# Changing a nanobody against phosphoglycolate phosphatase

The target is bacterial phosphoglycolate phosphatase: MKYKLVIFDMDGTILDTLEDLADATNYALHQNGFSERTIDEIRRFVGNGIIKLIERACPENTPDEVRENVRRSFVSYYGEHCADHTKPYEGIPELLQKLRVAGIKCAVDSNKPDFAVKELCSRYFNGLFDFALGSREGCKNKPDAGAVNEIISLLGIDKTEAIFIGDSDVDVQTAFNAGIQCIGVEWGFRGRKFLLEHGAHITVKNTGELSTILGV

The starting nanobody, numbered sequentially along its chain: EVQLVESGGGVVQPGRSLRLSCAASGFTISFSVMHWVRQAPGKGLEWIGNIDPLGITDYNPSLKSLVTISRDDSTNTLYLQMNSLRAEDTAIYYCAKEYVPKGPKYTGPYFDYWGKGTLVTVSS

Structure prediction before any mutation:
């Protein structure tokens, strides 16, 4: 089957962002008098947006006002440092170039704050995405299909010609909610076993396998 | 080259309103926490408030009913709306860019760039 649109998650799919997310979370916790979290804990907390990340990272029963202060500190740090250690996964830039040459549209749908999605796409993938959407005020995060439906509508693509590429259960559920196909990437934050247990029907171990499935 | 240029100051009568602008170049204003600060004659600096990358504002409690901070990302410009101006609001008004250093994780933020300021004189 020939796809006309490939929609990617960002964290754990096209960019390895974990260290920078952990640094920003731990900076924010420290500034507000809380103990740091391990990188493995942060890995488990990421995926459902910044509000949920901060909720999971803070001690149980942290007052809403204090959690908001932690969120403010996180955003302040992450705005300056979102690209300190972040890097593309191996083969991703080459895959995106192949998709562009083949006339296949590429987009990002991420629960990462929209300003950071735009900055990181410009820095690492300049000119390679037709749309890049992060978490925006008034819009629901994944697993809501709103961003996927927005991208499909704007590009005039039939849902049968769109596919979602992600690394977590949130991405599998997003594709299901949107009524499009999904491929799970094994190199991300969760791995093959987790993806299969959470409803992924197709997983790939590297960008070569992904390239083959996408026909490029 | 990072630059911040304030404008919109001048002489204004008590009770009136005034909007100040801060034009930013050399960086994207929406990626940083941006602040307004003022300094009255013979006084220290007084923090007015800020706006973060998500557009969320925070204000000096003593001023929050009198001021509004906003940002226009398409023109890379920060704004300060001031209402019900009083003689004590006479000051040089600065915009400032916050920076969070990566060094020791316990080092707090500071202002790495300031504008030259714009003078507001509230006088009858």
């Amino acid at each position: 089957m020939k796809y006309k649109l490939v929609i990617f998650d960002m964290d754990g799919t096209i960019l390895d962002t974990l260290e920078d997310l952990a640094d920003a979370t731990n900076y924010a916790l420290h500034q507000n008098g809380f103990s740091e979290r391990t990188i493995d804990e942060i890995r488990r907390f990421v995926g459902n947006g910044i509000i949920k990340l901060i909720e999971r990272a803070c001690p149980e029963n942290t007052p809403d006002e204090v959690r908001e202060n932690v969120r403010r500190s996180f955003v302040s740090y992450y705005g300056e440092h979102c690209a300190d250690h972040t890097k593309p996964y191996e083969g991703i830039p080459e895959l995106l170039q192949k998709l562009r040459v083949a006339g296949i549209k590429c987009a990002v749908d991420s629960n990462k704050p929209d300003f950071a999605v735009k900055e990181l796409c410009s820095r690492y993938f300049n000119g390679l995405f037709d749309f890049a959407l992060g978490s925006r005020e008034g819009c629901k995060n994944k697993p809501d299909a709103g961003a996927v439906n927005e991208i499909i509508s704007l590009l005039g693509i039939d849902k049968t010609e769109a596919i979602f590429i992600g690394d977590s259960d949130v991405d599998v559920q997003t594709a299901f909610n949107a009524g499009i196909q999904c491929i799970g990437v094994e190199w991300g934050f969760r791995g093959r076993k987790f993806l299969l247990e959470h409803g992924a029907h197709i997983t790939v171990k590297n960008t070569g396998e992904l390239s083959t499935i996408l026909g490029v | 080259e990072v630059q911040l240029v304030e404008s919109g100051g001048g002489v204004v009568q008590p009770g009136r309103s005034l909007r100040l602008s801060c034009a930013a170049s050399g960086f994207t204003i929406s990626f940083s926490v941006m602040h307004w600060v003022r300094q009255a004659p013979g006084k220290g600096l007084e923090w007015i408030g800020n706006i973060d990358p998500l557009g969320i504002t925070d204000y000096n409690p003593s001023l929050k009913s009198l001021v509004t901070i906003s940002r226009d990302d398409s023109t890379n410009t920060l704004y300060l709306q001031m209402n019900s101006l009083r003689a004590e609001d006479t000051a040089i008004y600065y915009c400032a860019k916050e920076y969070v250093p990566k060094g020791p994780k316990y080092t707090g933020p500071y202002f790495d760039y300031w504008g030259k300021g714009t003078l507001v004189t509230v006088s009858s």

All structures and binding outcomes here are computed rather than measured.

## 1. Ile56 to Val and Tyr106 to Pro

Binder Ile56 grazes target Glu68, Arg71 and Arg72, while Tyr106 rests against target His30. Will the target be bound less tightly with Val56 and Pro106?

No, about equally tightly, by prediction. Val56 stays peripheral, and Pro106 meets target Tyr27 instead, perhaps an even trade. The parent sequence, meaning the best design so far, stays as it is.

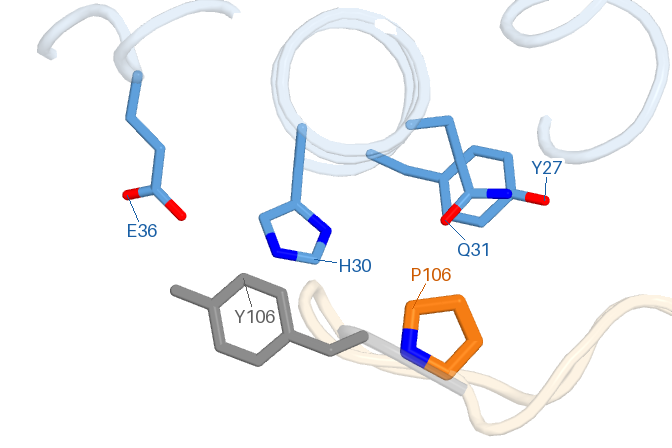
Tyr106 to Pro near target Tyr27, His30 and Gln31, with the old side chain gray, the new orange and target residues blue. The close-ups each come from a single predicted structure, whose polar contacts are dashed; the text follows the consensus of the predictions, so the two can differ.

## 2. Val33 to Ile

Val33 in CDR1 sits against target Ser76. Does Ile improve complementarity?

No, predicted binding is essentially unchanged. Ile33 keeps that contact, and binder Asn50 and Asp52 gain polar links to target Arg72 without evident benefit. The change is dropped.

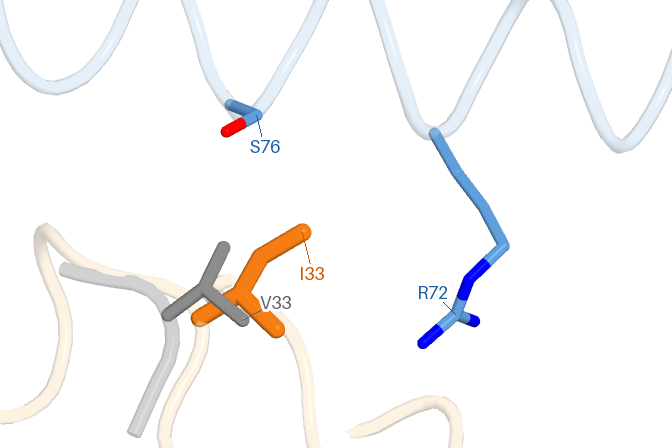
Val33 to Ile beside target Arg72 and Ser76.

## 3. Asp58 to Asn and Tyr106 to Asp

Binder Asp58 brushes target Arg72, and Tyr106 lies against target His30. How do Asn58 and Asp106 affect recognition?

Predicted recognition suffers greatly, and neither is kept. The binder cannot be placed reliably. Losing aromatic packing or relocating a negative charge could be responsible.

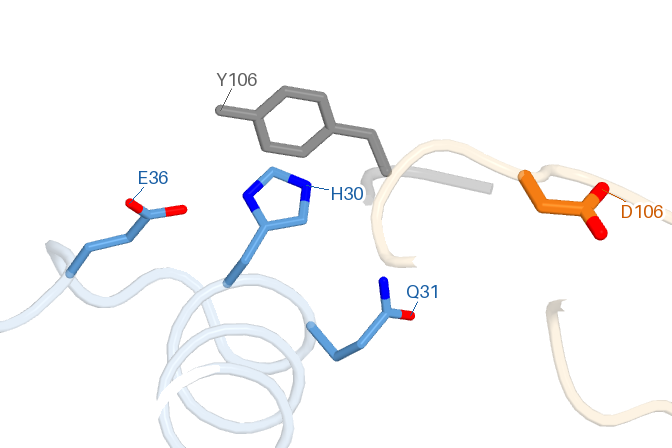
Tyr106 to Asp, overlaid on the earlier pose, near target His30, Gln31 and Glu36.

## 4. Ile56 to Met

Ile56 in CDR2 only skims target Glu68, Arg71 and Arg72. Will Met loosen binding?

No, modelled binding is about the same, so Ile stays. Met56 merely brushes target Glu68 and Arg71, probably too lightly to matter.

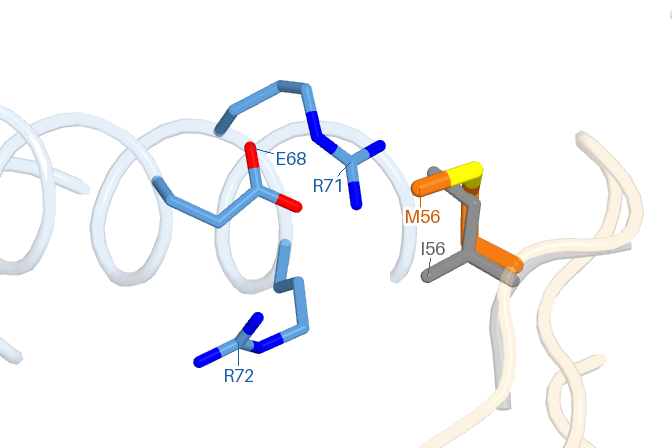
Ile56 to Met beside target Glu68, Arg71 and Arg72.

## 5. Phe31 to Leu

Phe31 in CDR1 presses against target Phe115 and Glu119. Does Leu improve the fit?

Yes, predicted binding improves, and Leu31 enters the parent sequence. It keeps the Glu119 contact, while binder Asn50 gains a hydrogen bond to target Arg72. A smaller aliphatic side chain may settle here more easily than a rigid ring.

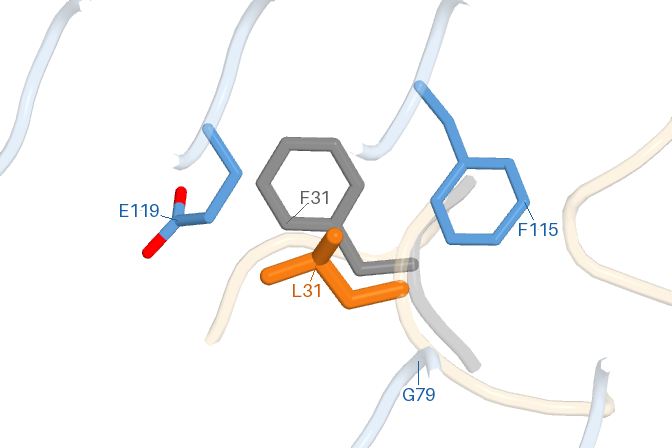
Phe31 to Leu near target Gly79, Phe115 and Glu119.

## 6. Pro104 to Lys and Gly108 to Pro

In CDR3, Pro104 has no consistent target contact, and Gly108 grazes target Tyr27 and Gln31. What do Lys104 and Pro108 do to recognition?

Predicted recognition looks much the same, and the pair is set aside. Lys104 skims Tyr27 and Pro108 skims both target residues, adding little direct contact.

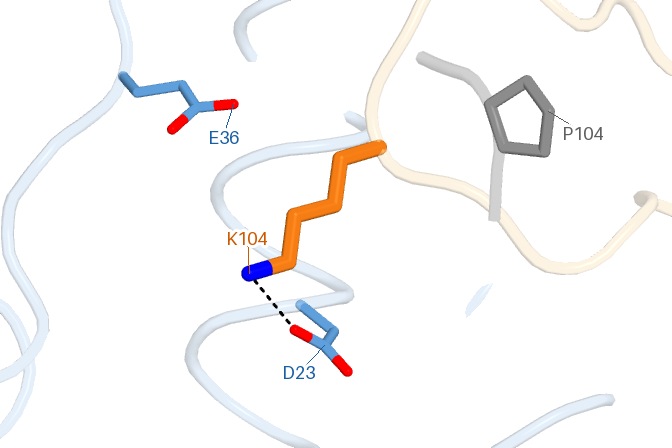
Pro104 to Lys near target Asp23 and Glu36, with the old binder overlaid on the new pose.

## 7. Thr28 to Arg

Thr28 in CDR1 makes no lasting target contact. Will Arg weaken binding?

No, computed binding holds level, and the parent sequence stands. Arg28 forms a salt bridge with target Glu119, whose benefit may be offset by the cost of shedding water.

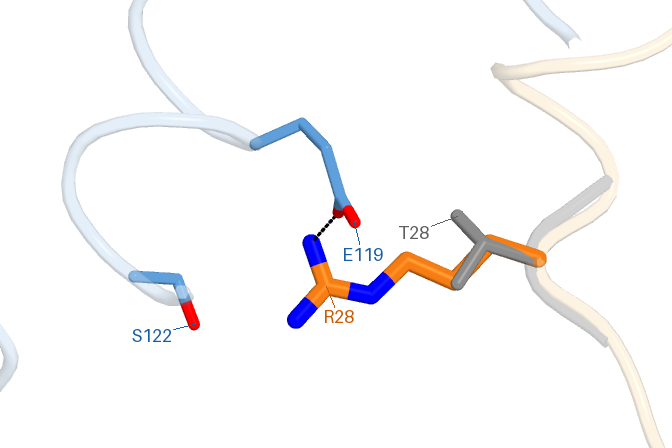
Thr28 to Arg near target Glu119 and Ser122.

## 8. Leu31 to Tyr

Binder Leu31 leans on target Glu119. Does Tyr improve complementarity?

No, predicted binding worsens sharply, so Leu stays. Tyr31 touches target Phe115 and Glu119, as Phe31 does in the starting design, and binder Asn50 loses its bond to target Arg72. Both rings fare worse than Leu, suggesting limited room.

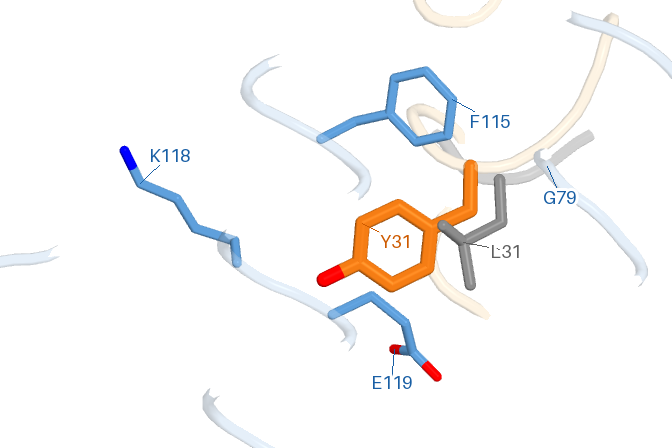
Leu31 to Tyr among target Gly79, Phe115, Lys118 and Glu119.

## 9. Ser32 to Tyr and Val33 to Glu

Binder Ser32 hydrogen-bonds to target Glu80, and Val33 contacts target Ser76. How does recognition respond to Tyr32 and Glu33?

It is predicted to suffer badly, and both are discarded. No dependable binding arrangement emerges. Tyr may crowd the interface, or Glu may be repelled by target Glu80.

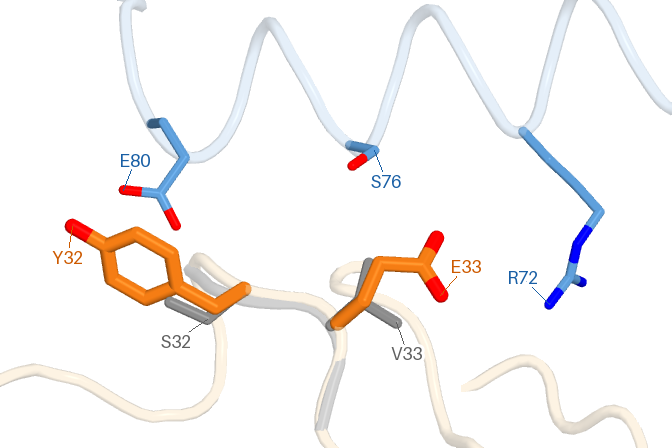
Ser32 to Tyr and Val33 to Glu, overlaid on the earlier pose, near target Arg72, Ser76 and Glu80.

## 10. Ile56 to Val

Binder Ile56 now brushes target Glu68 and Arg72. Will the target be held less tightly with Val?

No, the expected grip is similar, and Ile remains. Val56 grazes only Glu68, again suggesting a tolerant edge position.

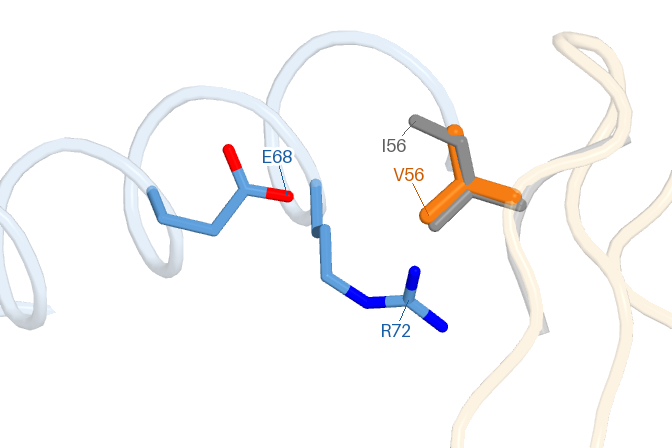
Ile56 to Val beside target Glu68 and Arg72.

## 11. Val100 to Leu and Lys102 to Arg

In CDR3, Val100 nestles against target Tyr27, Ser76 and Tyr77, with a backbone hydrogen bond to His81. Binder Lys102 contacts target His81 and forms a salt bridge with Asp84. Do Leu100 and Arg102 improve the fit?

No, predicted binding is far worse, and neither is kept. Those contacts persist, Arg102 hydrogen-bonds to target His85, and binder Ile56 meets target Arg72. However, binder Leu54 leaves target Pro113, and binder Glu98 loses its hydrogen bond to target Ser76. Extra bulk at either position may shift the binder.

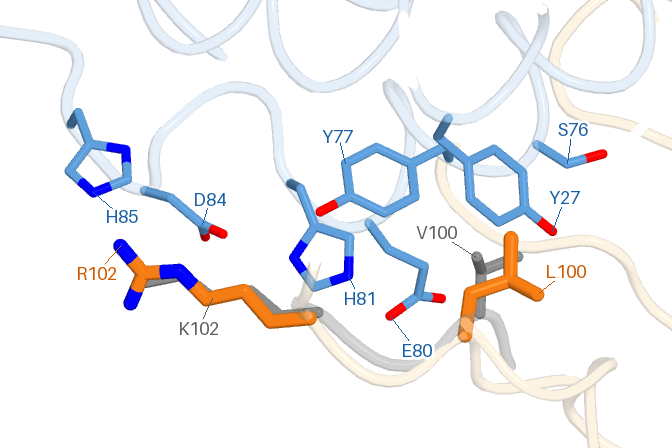
Val100 to Leu and Lys102 to Arg near target Tyr27, Ser76, Tyr77, His81, Asp84 and His85.

## 12. Val100 to Tyr

Binder Val100 sits among target Tyr27, Ser76, Tyr77 and His81. What effect does Tyr have on recognition?

Predicted recognition falls steeply, so Val stays. Tyr100 keeps the local contacts, but binder Leu54 and Glu98 again lose target Pro113 and Ser76, respectively. The repeated pattern suggests that larger residues here prop the surfaces apart.

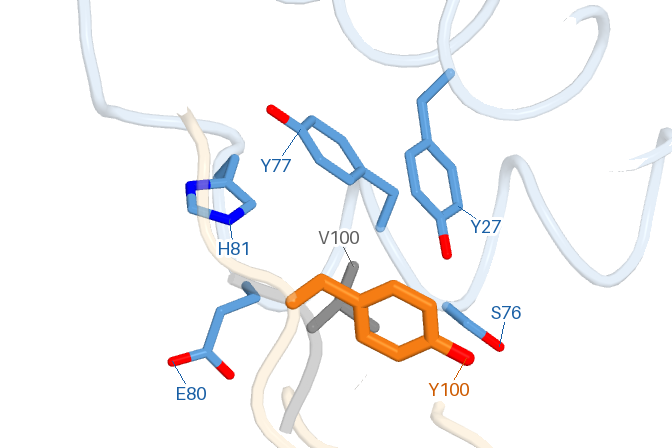
Val100 to Tyr among target Tyr27, Ser76, Tyr77 and His81.

## 13. Gly108 to Pro

Binder Gly108 lightly touches target Tyr27 and Gln31. Will Pro alone loosen binding?

No, predicted binding tightens, and Pro108 joins the parent sequence. It makes no stable target contact, so it probably acts by restricting the shape of CDR3. Binder Pro101 takes over target Tyr27 from Val100, which loses its bond to target His81 and replaces binder Tyr99 against target Glu80. Binder Leu31 gains target Gly79. In design 6, Lys104 apparently masks this benefit.

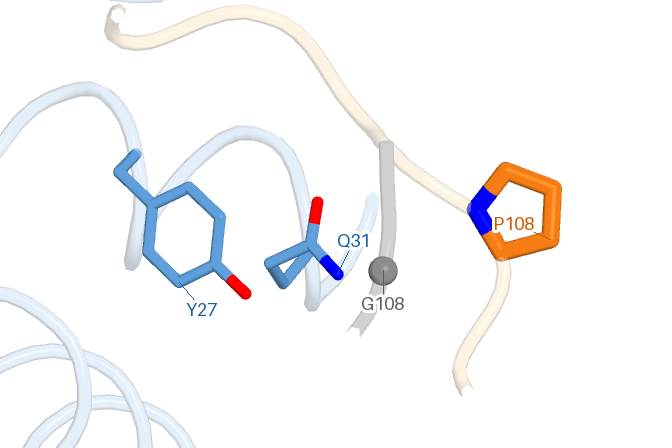
Gly108 to Pro near target Tyr27 and Gln31.

## 14. Leu54 to Trp

Leu54 in CDR2 lies on target Val75 and Phe115. Does Trp improve complementarity?

No, predicted binding is about the same, and Trp is not kept. It additionally reaches target Ile50, Pro113 and Ser135, hydrogen-bonding to the Ser135 backbone. Binder Leu31 loses its current contact with target Phe115, possibly cancelling the gain.

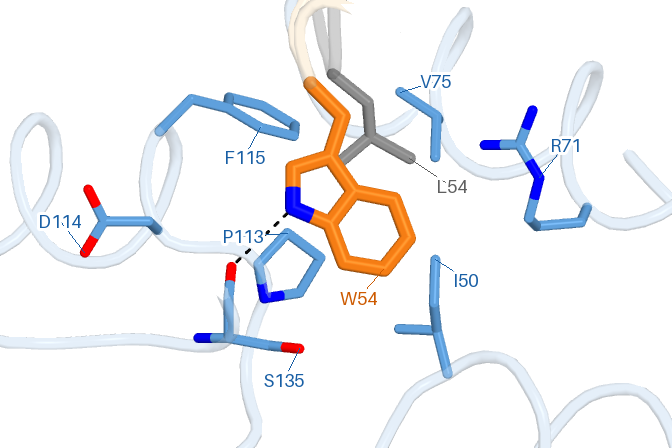
Leu54 to Trp among target Ile50, Val75, Pro113, Phe115 and Ser135.

## 15. Pro104 to Gly

Binder Pro104 now rests on target Asp23, Asn26 and Tyr27, with a backbone hydrogen bond to His30. How does Gly affect recognition?

Modelled recognition suffers, so Pro stays. Gly104 only grazes target Tyr27 and Gln31, and binder Val100 reverts to its earlier contacts. Removing the ring probably undoes the loop arrangement that Pro108 encourages.

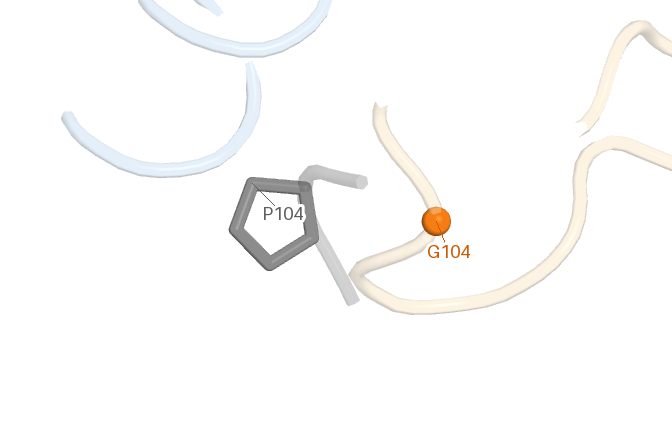
Pro104 to Gly, with the old binder overlaid on the new pose and no target residue near enough to draw.

## 16. Thr28 to Arg and Leu54 to Met

Binder Thr28 lacks a steady partner, while Leu54 contacts target Val75 and Phe115. Will Arg28 and Met54 weaken binding?

No, tighter binding is predicted, and both enter the parent sequence. Met54 adds target Ile50, Arg71 and Pro113, while binder Arg28 and Asp58 form salt bridges with target Glu119 and Arg72, respectively. Flexible Met may mould to this largely hydrophobic patch. Arg28 alone is neutral on an earlier parent sequence, but Met54 is untested alone, so the credit stays with the pair.

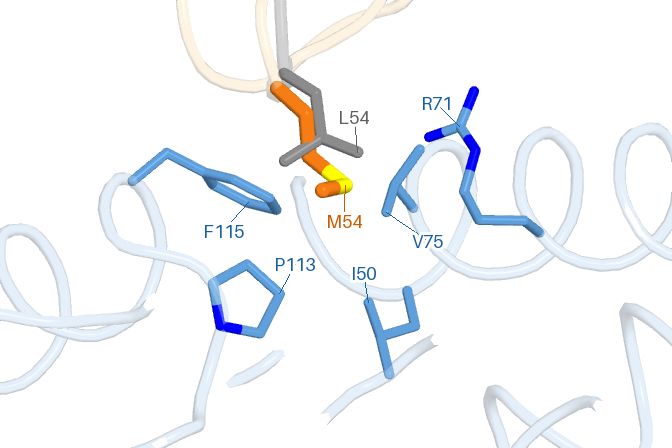
Leu54 to Met among target Ile50, Arg71, Val75, Pro113 and Phe115.

## 17. Thr107 to His

The backbone of binder Thr107 hydrogen-bonds to target Gln31. Does His improve the fit?

No, computed binding hardly moves, and Thr remains. The bond survives, presumably because it needs no particular side chain, although binder Asp58 loses its bridge to target Arg72.

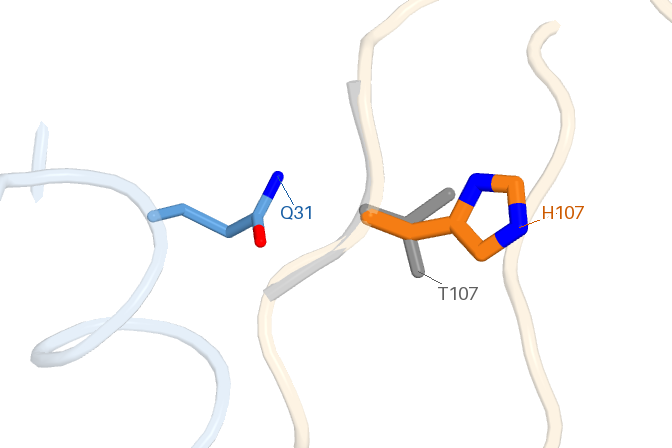
Thr107 to His beside target Gln31.

## 18. Pro101 to Ile and Lys102 to His

Binder Pro101 lies against target Tyr27, and its backbone bonds to target His81, which binder Lys102 also contacts. What do Ile101 and His102 do to recognition?

Predicted recognition suffers severely, and both are dropped. Ile101 only skims target Tyr77 and His81, while His102 hydrogen-bonds to Tyr77 and keeps His81. Binder Val100 returns to its earlier contacts, suggesting that one or both changes upset the loop's shape.

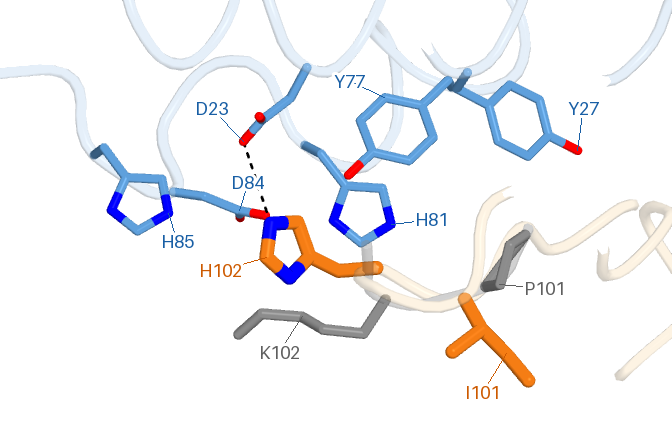
Pro101 to Ile and Lys102 to His near target Tyr27, Tyr77, His81 and Asp84.

## What this target wants from a binder

Design 16 is the best overall, with far better predicted binding than the start. It carries Thr28 to Arg, Phe31 to Leu, Leu54 to Met and Gly108 to Pro.

Its sequence: EVQLVESGGGVVQPGRSLRLSCAASGFRISLSVMHWVRQAPGKGLEWIGNIDPMGITDYNPSLKSLVTISRDDSTNTLYLQMNSLRAEDTAIYYCAKEYVPKGPKYTPPYFDYWGKGTLVTVSS

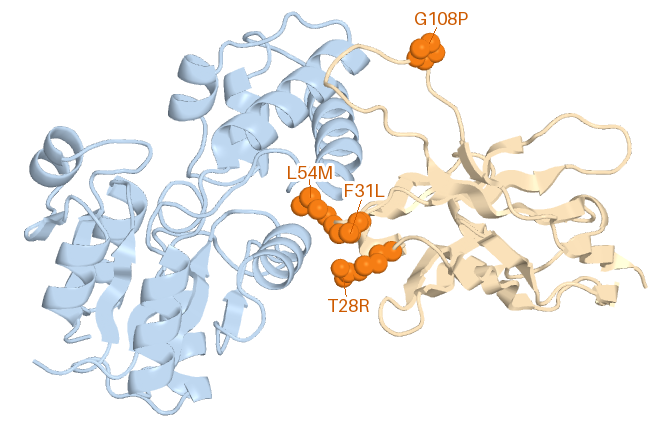
The final complex, with the target pale blue, the binder pale orange and the changed side chains as orange spheres.

Around target Val75 and Phe115, the predictions favor nonaromatic hydrophobic side chains: binder Leu31 and Met54, the latter introduced together with Arg28. Polar links complete this face, joining binder Ser32 and Lys97 to target Glu80, binder Glu98 to target Ser76, and binder Asp52 to target Arg71.

Along target Tyr27, His30, Tyr77 and His81, they favor a CDR3 with compact Val100, Pro101 and Pro104 in contact, and Pro108 apparently shaping the loop. Binder positions 56 and 107 tolerate the changes tried.

The predictions argue against rings at binder position 31, extra bulk at 100 and removing Pro104. They also disfavor Tyr32 with Glu33, Asn58 with Asp106, and Ile101 with His102, each tested only as a pair.